# Designing a nanobody against protein-glutamate methylesterase

The target is a bacterial protein-glutamate methylesterase.

Target sequence: MSELPLPELAARPIEAIVIGASAGGVEALSEILPALRRGAAVATMVVLHLPRERPSLLAQIFADRCRQPVVEAQDKEPAQAGVIHFAPPDYHLLVDRSEDGPILAMSNDELVNYSRPAIDVLFESAADVYGPRLLGILLTGGNHDGAAGMQAIARAGGVTVVQSPQQAQVPYMPAQALAMGNIDYVLTLQQIADLLRTLGASGLAQEKERR

Starting nanobody, numbered sequentially along the chain: QVQLVESGGGLVQPGGSLRLSCVASGFKDSDRLFFVMGWFRQAPGKEREGLSRIVFFGGPVTSYSDSVKGRFTISRDNAKNTVYLQMNSLKPEDTAVYYCARKDYGAGGFKNLEYWGQGTQVTVSS

Structure prediction before any mutation:
């Protein structure tokens, strides 16, 4: 049985998705990122905590699994609709404003929540730029990074989703966000994938229905 | 029929302590993915303020607002379906009606449900 889109999302177009994960995140992202359709009108930015020694292979790992291009984010490049951007190792990924729309920025500033990239840095900066057009998703992980960022997304009018702690491989990260409040939905990975499958799904279909 | 009932309010002098209880009854586990419980308060003419929440998964995960952190403690007794708020070092600014709340996620598809108690008055006055 397929679940229908969430009421808040049906009332506003989502332009950007930010996703945070730590321990168990590769498996969780493998379930949800392939659901994003080619050419969907949303920009996706991801922070995944990995051990510091790991090479920067995230874009390669996910490229063959996803319908959208998967890239490592680069400083001063656009936050591109229809593209999945992974934060590079050892740099914070931020979203900033420009005259031509949202752009990506990178910083080697101090660790946040003992992490670089930090989920809170991405989520807070994206909330400032996208406001109500932002969907924030926090998945499996073993620390509190992302919880403050989810609050920032909620304050800016964005939609906040956490993975079900009952399903998460390491439930502390989504549970910490839930304890702080202002979380709109608790979803399983399959439900998140179903949601992502609908986002930006059809500027063409929407225009067709208007006609 | 689901219900949240607060108790333990009353009049207390500054620096004193109170323990609030919230008994939950009638909730069924079969139709929900997850739930969170918490305490809120509302003073006359002010917005309702969230104070503390508890998520119980392998052990309690809790959060506190800055206004009560270090003075208030949330806890739960699963056997009694009861959530507590231990309030210490009370100040006149803590005078308010205190509410217990529960938010259920995934209660039939993507439906979320919020439940509120009727509230209990706490007055901190000399």
């Amino acid at each position: 049985m397929s679940e229908l889109p969430l009421p808040e999302l049906a009332a506003r177009p989502i332009e950007a998705i930010v996703i945070g994960a730590s321990a168990g995140g590769v498996e969780a992202l493998s379930e949800i990122l392939p659901a994003l359709r080619r050419g969907a009108a949303v920009a996706t930015m991801v922070v995944l905590h990995l051990p510091r020694e790991r090479p920067s292979l995230l874009a390669q790992i996910f490229a063959d699994r996803c319908r959208q291009p998967v890239v490592e984010a680069q400083d001063k490049e656009p936050a591109q609709a229809g593209v999945i951007h992974f934060a590079p190792p050892d740099y914070h990924l931020l979203v900033d404003r420009s005259e031509d729309g949202p752009i990506l920025a990178m910083s080697n500033d101090e660790l946040v929540n003992y992490s670089r990239p930090a989920i809170d840095v991405l989520f807070e900066s994206a909330a400032d730029v996208y406001g109500p057009r932002l969907l924030g998703i926090l998945l499996t992980g073993g620390n509190h990074d992302g919880a403050a960022g989810m609050q920032a997304i909620a304050r800016a009018g964005g939609v906040t989703v956490v993975q079900s702690p009952q399903q998460a491989q390491v439930p502390y990260m989504p549970a910490q966000a839930l304890a702080m409040g202002n979380i709109d939905y608790v979803l399983t990975l399959q439900q998140i994938a179903d949601l992502l499958r609908t986002l930006g799904a059809s500027g063409l279909a929407q225009e067709k229905e208007r006609r | 029929q689901v219900q949240l009932v607060e108790s333990g309010g009353g009049l207390v002098q500054p620096g004193g302590s109170l323990r609030l209880s919230c008994v939950a009854s009638g909730f069924k586990d079969s139709d929900r993915l997850f739930f969170v419980m918490g305490w809120f308060r509302q003073a006359p003419g002010k917005e309702r303020e969230g104070l503390s929440r508890i998520v119980f998964f392998g052990g309690p995960v809790t959060s506190y607002s800055d206004s009560v952190k270090g003075r208030f403690t949330i806890s739960r007794d699963n056997a009694k379906n009861t959530v507590y708020l231990q309030m210490n070092s009370l100040k006149p600014e803590d005078t308010a009606v205190y509410y217990c709340a529960r938010k259920d996620y995934g209660a039939g598809g993507f439906k979320n449900l919020e439940y509120w108690g009727q509230g209990t008055q706490v007055t901190v006055s000399s």

All structures and binding effects here are computed rather than measured, so they may be mistaken.

## The CDR loops and the surface around target Leu178

The first mutant changes binder Arg53 to Ser, Phe57 to Tyr and Phe110 to Tyr. In CDR2, Arg53 lies against target Ala179 and Gly181, and Phe57 against Pro165, Gln166 and Pro171. In CDR3, Phe110 covers target Glu3, Leu4, Leu6, Leu187 and Gln191.

The mutant ranks far lower than the starting design, which remains the baseline. The model cannot place it reliably on the target, so contacts offer no explanation.

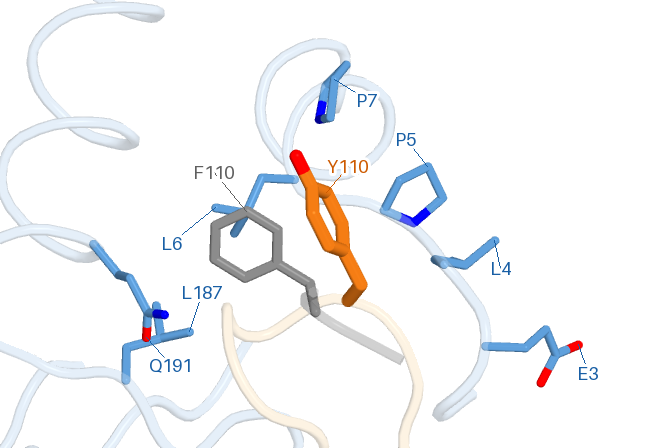
Phe110 to Tyr, with the old side chain gray, the new one orange and target residues, including Leu4, Leu6 and Leu187, blue. The close-ups each come from a single predicted structure, whose polar contacts are dashed; a bond that most other predictions lack is treated as absent in the text.

Binder Val36 to Ala shortens a CDR1 side chain that touches target Leu178. This is predicted to impair binding greatly. Alanine makes no lasting contact, suggesting that valine's branched side chain is needed to reach the leucine and shield it from water.

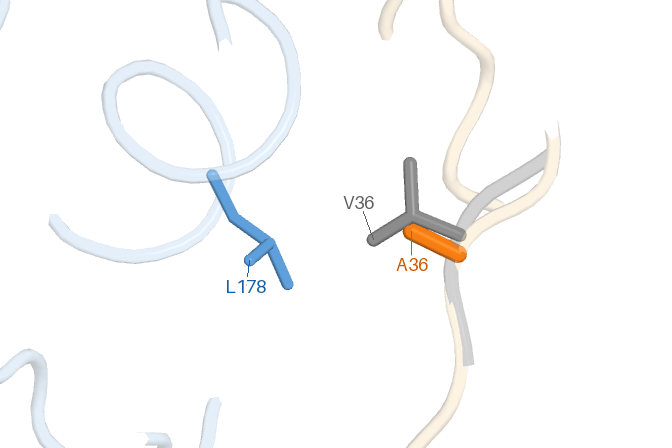
Val36 to Ala beside target Leu178.

The next mutant combines binder Phe57 to Ile, Tyr105 to Phe and Phe110 to Asn. The phenylalanines sit by target Pro165 and Leu4, respectively. Tyr105, in CDR3, rests on target Leu178, Tyr185 and Val186 and hydrogen-bonds to the Ile183 backbone.

The combination is predicted to bind worse. Ile57 keeps only Pro165, Asn110 has no stable partner, and Phe105 keeps the ring contacts without the hydrogen bond. Binder Leu33 also loses target Thr188, and Val36 loses target Leu178. Any of these losses could contribute.

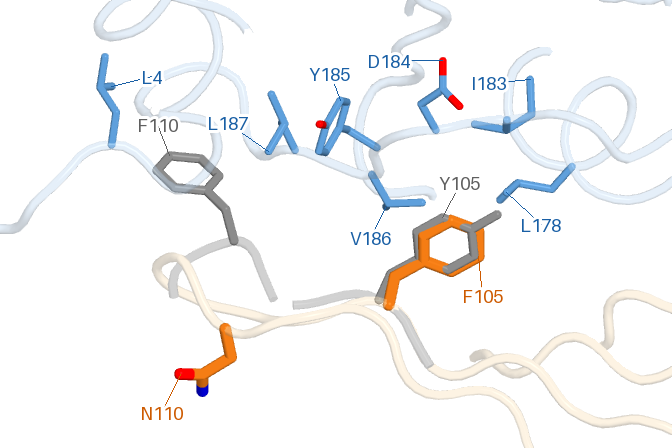
Tyr105 to Phe and Phe110 to Asn, with target Leu4, Leu178 and Ile183 through Leu187.

Binder Asn112 to Lys replaces a CDR3 amide that hydrogen-bonds to the backbone of target Asp184. By the model, the mutant is less likely to bind. Lysine finds no steady partner, probably because it cannot reproduce the short amide's geometry. Elsewhere, binder Phe34 gains target Val186, while Leu33 loses target Thr188 and Phe57 loses target Gln166.

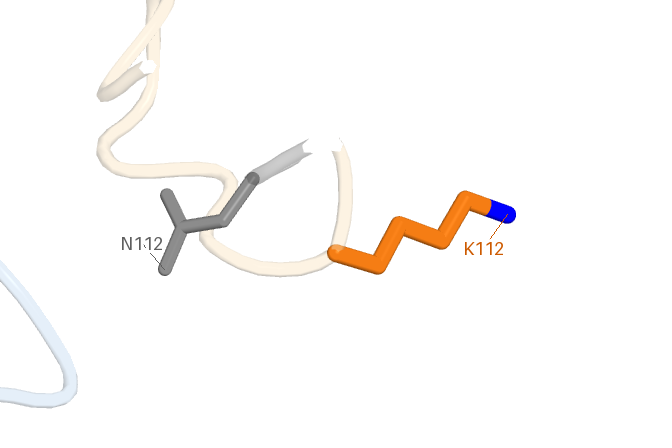
Asn112 to Lys, with the old binder superimposed on the new pose.

Binder Leu33 to Thr comes with Phe57 to Trp and Tyr105 to Phe. Leu33, in CDR1, touches target Ser164, Val186, Leu187 and Thr188; Phe57 meets the target's prolines, and Tyr105 bonds to its Ile183.

Together these changes are predicted to be very harmful. Trp57 retains the old contacts, but Thr33 disengages, and Phe105 loses both the hydrogen bond and target Tyr185. The losses at 33 and 105 are plausible causes, though this mutant cannot separate them.

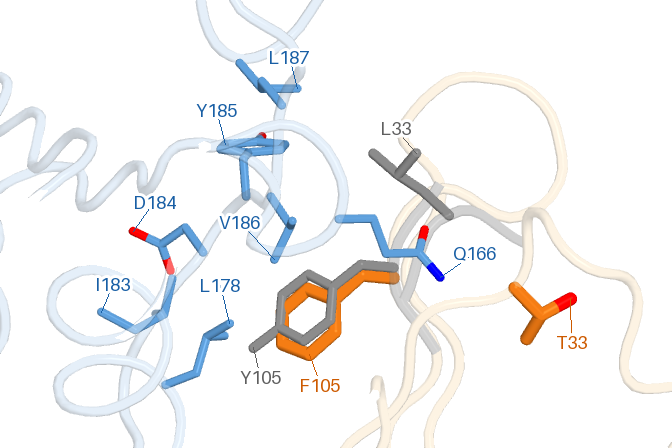
Tyr105 to Phe and Leu33 to Thr, with target Gln166, Leu178 and Ile183 through Leu187.

Binder Ala107 to Val enlarges a CDR3 residue with no persistent target contact. The change is predicted to improve binding, and it joins the baseline. Valine has no persistent contact either, so the interface does not explain the gain; it may restrict the loop's shape.

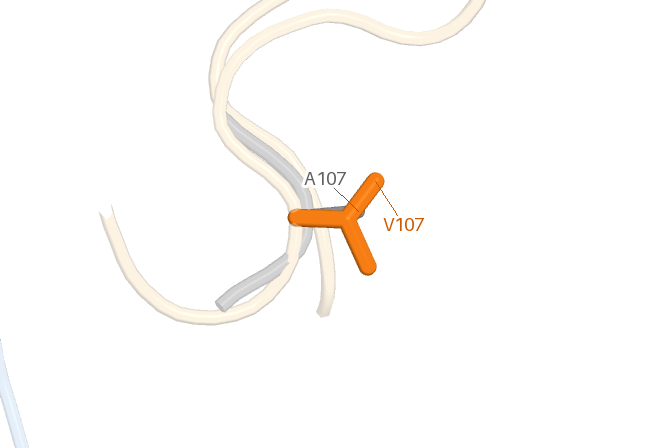
Ala107 to Val in the binder's CDR3.

## CDR1 and CDR2 along target Pro165 to Gly181

This mutant changes binder Leu33 to Trp, Phe34 to Leu and Phe110 to Lys. Leu33 lies along the target strand around Val186, Phe34 touches target Pro165, Gln166 and Leu178, and Phe110 covers the patch around target Leu4.

It ranks lower than the baseline carrying Val107. Trp33 touches target Gln166 and bonds to it through its own backbone, Leu34 meets Leu178 and Val186, and Lys110 holds no stable contact. Withdrawing residue 34 from Pro165 and Gln166 may be part of the cost.

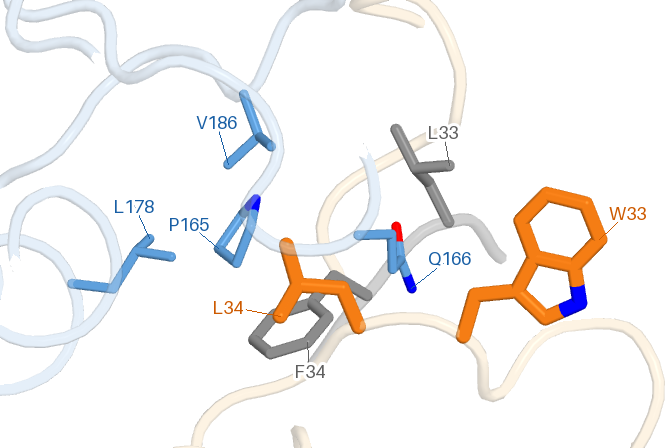
Leu33 to Trp and Phe34 to Leu near target Pro165, Gln166, Leu178 and Val186, with the old binder overlaid on the new pose.

Next come binder Phe34 to Val, Phe57 to Leu and Phe110 to Thr. The first two rings share target Pro165 and Gln166, while the third reaches the target's N-terminal segment.

The mutant is predicted to bind better, and all three changes enter the baseline. Val34 touches target Pro165, Gln166 and Val186, Leu57 touches Pro165 and Ala175, and Thr110 has no steady contact. The backbone of binder Asp31 gains a hydrogen bond to target Gln166, while Leu33 loses target Val186.

Smaller side chains may let CDR1 settle against the target loop, although no single change can take the credit. Notice that Phe110, despite its broad contacts, is dispensable in this combination.

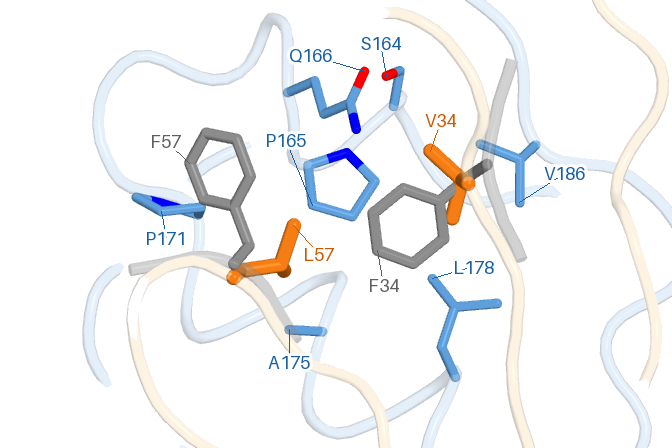
Phe34 to Val and Phe57 to Leu among target Pro165, Gln166, Ala175 and Val186.

Binder Asp31 to Ala is combined with Arg32 to Asn and Arg53 to Ile. Asp31 bonds to target Gln166, which Arg32 only grazes. In this baseline, Arg53 lies along target Ala179, Met180 and Gly181 and hydrogen-bonds to the Met180 backbone.

The changes are predicted to impair binding. Both Gln166 contacts persist, and binder Ser63 gains a bond to the target's Ala179 backbone, but Ile53 touches only Ala179. Losing arginine's reach and its hydrogen bond at the helix end is a likely cost, though the change at 32 may also matter.

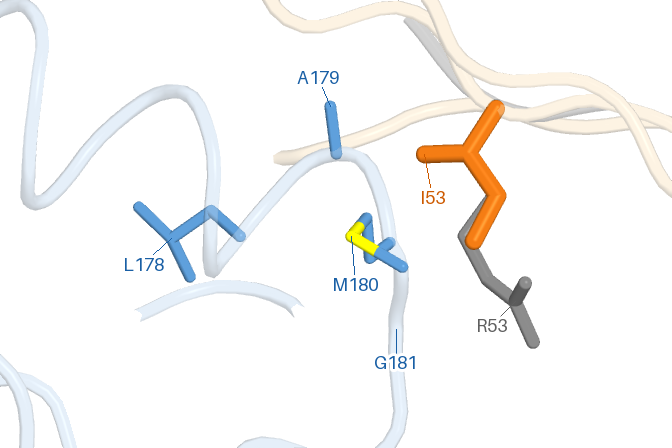
Arg53 to Ile beside target Leu178 through Gly181.

Another mutant makes binder Arg32 to Tyr, Val55 to Leu and Leu57 to Tyr. Arg32 brushes target Gln166, Val55 sits on target Leu178 and Ala179, and Leu57 spans target Pro165 and Ala175.

It is much less likely to bind, by the model. Tyr32 has no lasting contact, Leu55 shifts to Ala175 and Leu178, and Tyr57 touches Pro165 and Gln166, bonding to the Pro165 backbone. Binder Val61 and Ser63 rearrange their contacts around target Ala179, while Asp31 loses its bond and Val34 loses target Val186. The extra bulk in CDR2 may displace CDR1, outweighing the new hydrogen bonding.

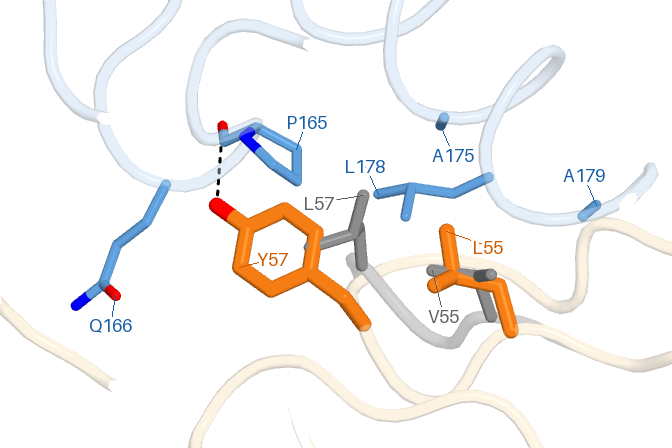
Leu57 to Tyr and Val55 to Leu, with target Pro165, Gln166, Ala175, Leu178 and Ala179.

## Hydrogen bonds at target Ile183 and Gln166

Binder Leu57 to Tyr now accompanies Lys103 to His and Tyr105 to Ile. Leu57 touches target Pro165 and Ala175. Lys103 and Tyr105 both bond to the target's Ile183 backbone, and the tyrosine ring lies against Leu178, Ile183, Tyr185 and Val186.

The mutant ranks far lower. No reliable bound arrangement emerges, so any explanation is tentative, but isoleucine lacks tyrosine's hydroxyl and histidine lacks lysine's reach.

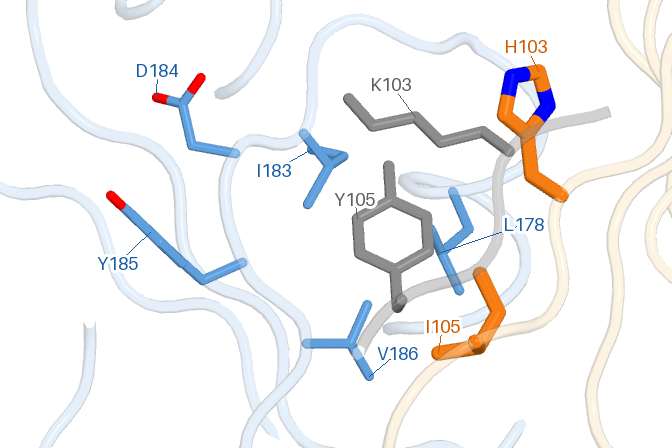
Tyr105 to Ile and Lys103 to His near target Leu178 and Ile183 through Val186.

Binder Leu33 to Ile alters a residue whose backbone now bonds to target Gln166. The change is predicted to be harmless but brings no clear gain, so the baseline keeps leucine. Isoleucine makes the same bond, as expected of a main-chain interaction.

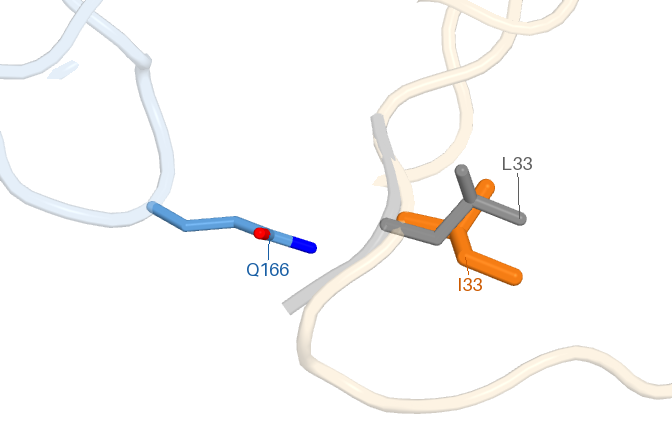
Leu33 to Ile beside target Gln166.

The next changes are binder Asp31 to Thr, Leu57 to Ile and Gly108 to His. Asp31 bonds to target Gln166, Leu57 meets target Pro165 and Ala175, and Gly108 skims target Glu3 and Gln191.

This mutant ranks about level with the baseline and is not adopted. Thr31 keeps the backbone bond, Ile57 holds Pro165 while trading Ala175 for Pro171, and His108 just reaches Gln191. Either aliphatic isomer seems acceptable at 57 in this setting.

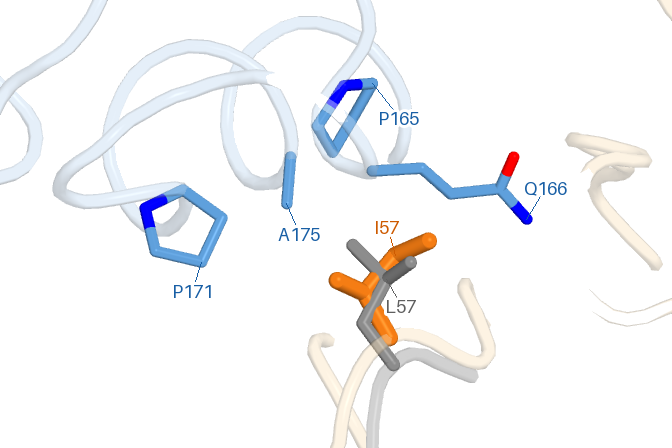
Leu57 to Ile among target Pro165, Gln166, Pro171 and Ala175.

Binder Asp31 to Ser, made alone, removes the charge from a residue bonded to target Gln166. Predicted binding is essentially unchanged, and Asp31 stays. Serine preserves the bond, as alanine and threonine do, presumably because the backbone supplies it.

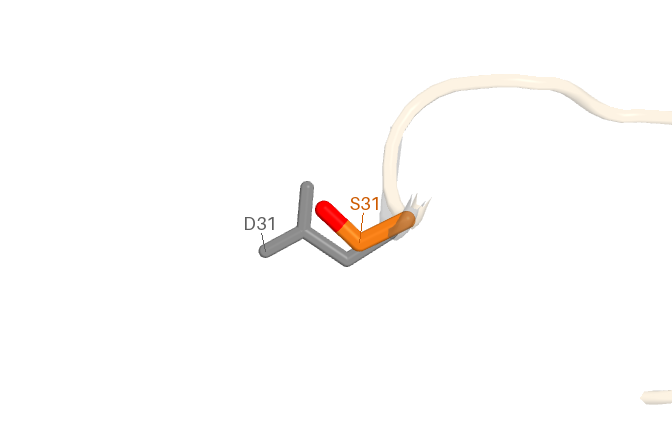
Asp31 to Ser in the binder's CDR1.

Binder Tyr105 to Phe, also made alone, removes just the hydroxyl from the residue that bonds to target Ile183 and rests against it, Leu178, Tyr185 and Val186. The mutant is predicted to bind far worse.

Phe105 retains only Leu178 and Val186, and binder Asp31 loses its bond to target Gln166. The hydroxyl probably anchors the ring and helps orient the whole binder. This fits the lower ranking of every other mutant that replaces Tyr105.

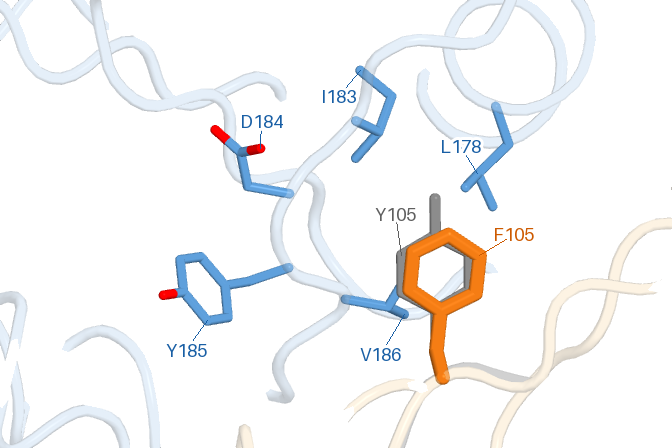
Tyr105 to Phe, with target Leu178 and Ile183 through Val186.

Binder Arg32 to Ser shortens a residue in only glancing contact with target Gln166. The change is predicted to be harmful. Ser32 has no steady contact, Asp31 loses its backbone bond, and Val34 exchanges target Pro165 for Leu178. Arginine may help position CDR1 indirectly, although asparagine at 32 preserves that bond in an earlier mutant.

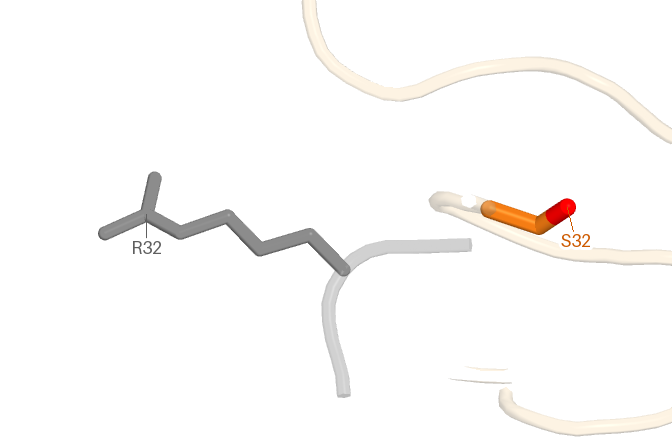
Arg32 to Ser, with the old binder superimposed on the new pose.

## The whole interface

The best design carries Phe34 to Val, Phe57 to Leu, Ala107 to Val and Phe110 to Thr. It ranks far higher than the start, and its interface is predicted with confidence.

Final sequence: QVQLVESGGGLVQPGGSLRLSCVASGFKDSDRLVFVMGWFRQAPGKEREGLSRIVFLGGPVTSYSDSVKGRFTISRDNAKNTVYLQMNSLKPEDTAVYYCARKDYGVGGTKNLEYWGQGTQVTVSS

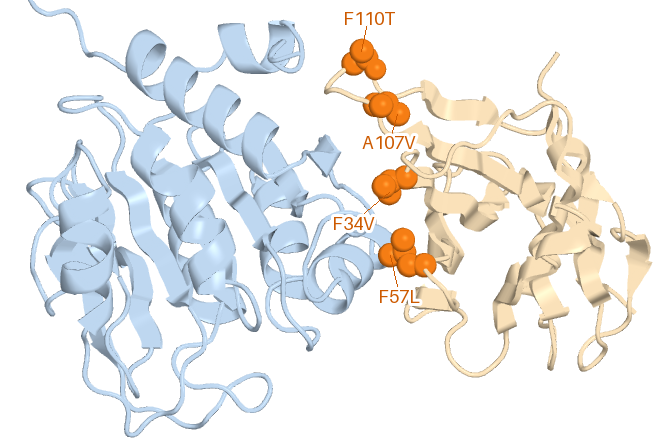
The final complex, with the target pale blue, the binder pale orange and side chains that differ from the start as orange spheres.

The predictions favor a binder that covers the hydrophobic surface around target Leu178 and hydrogen-bonds to the nearby backbone. The clearest requirements, from single changes, are binder Tyr105 with its hydroxyl at target Ile183, Val36 against target Leu178, and the Asn112 amide at target Asp184. Long hydrogen-bond donors at binder Arg53 and Lys103 also appear useful, though they are changed only in combinations.

Compact aliphatic side chains are favored at binder positions 34, 55 and 57, facing the target's Pro165 loop and adjoining helix. Val107 and Arg32 are preferred despite little or no direct contact. Positions 31 and 33 reach target Gln166 through their backbones and tolerate modest substitutions, and 110 need not be aromatic.

The predictions argue against removing the Tyr105 hydroxyl, shrinking Val36 or Arg32, or putting lysine at 112. Less certainly, they also disfavor tyrosine or tryptophan at 57.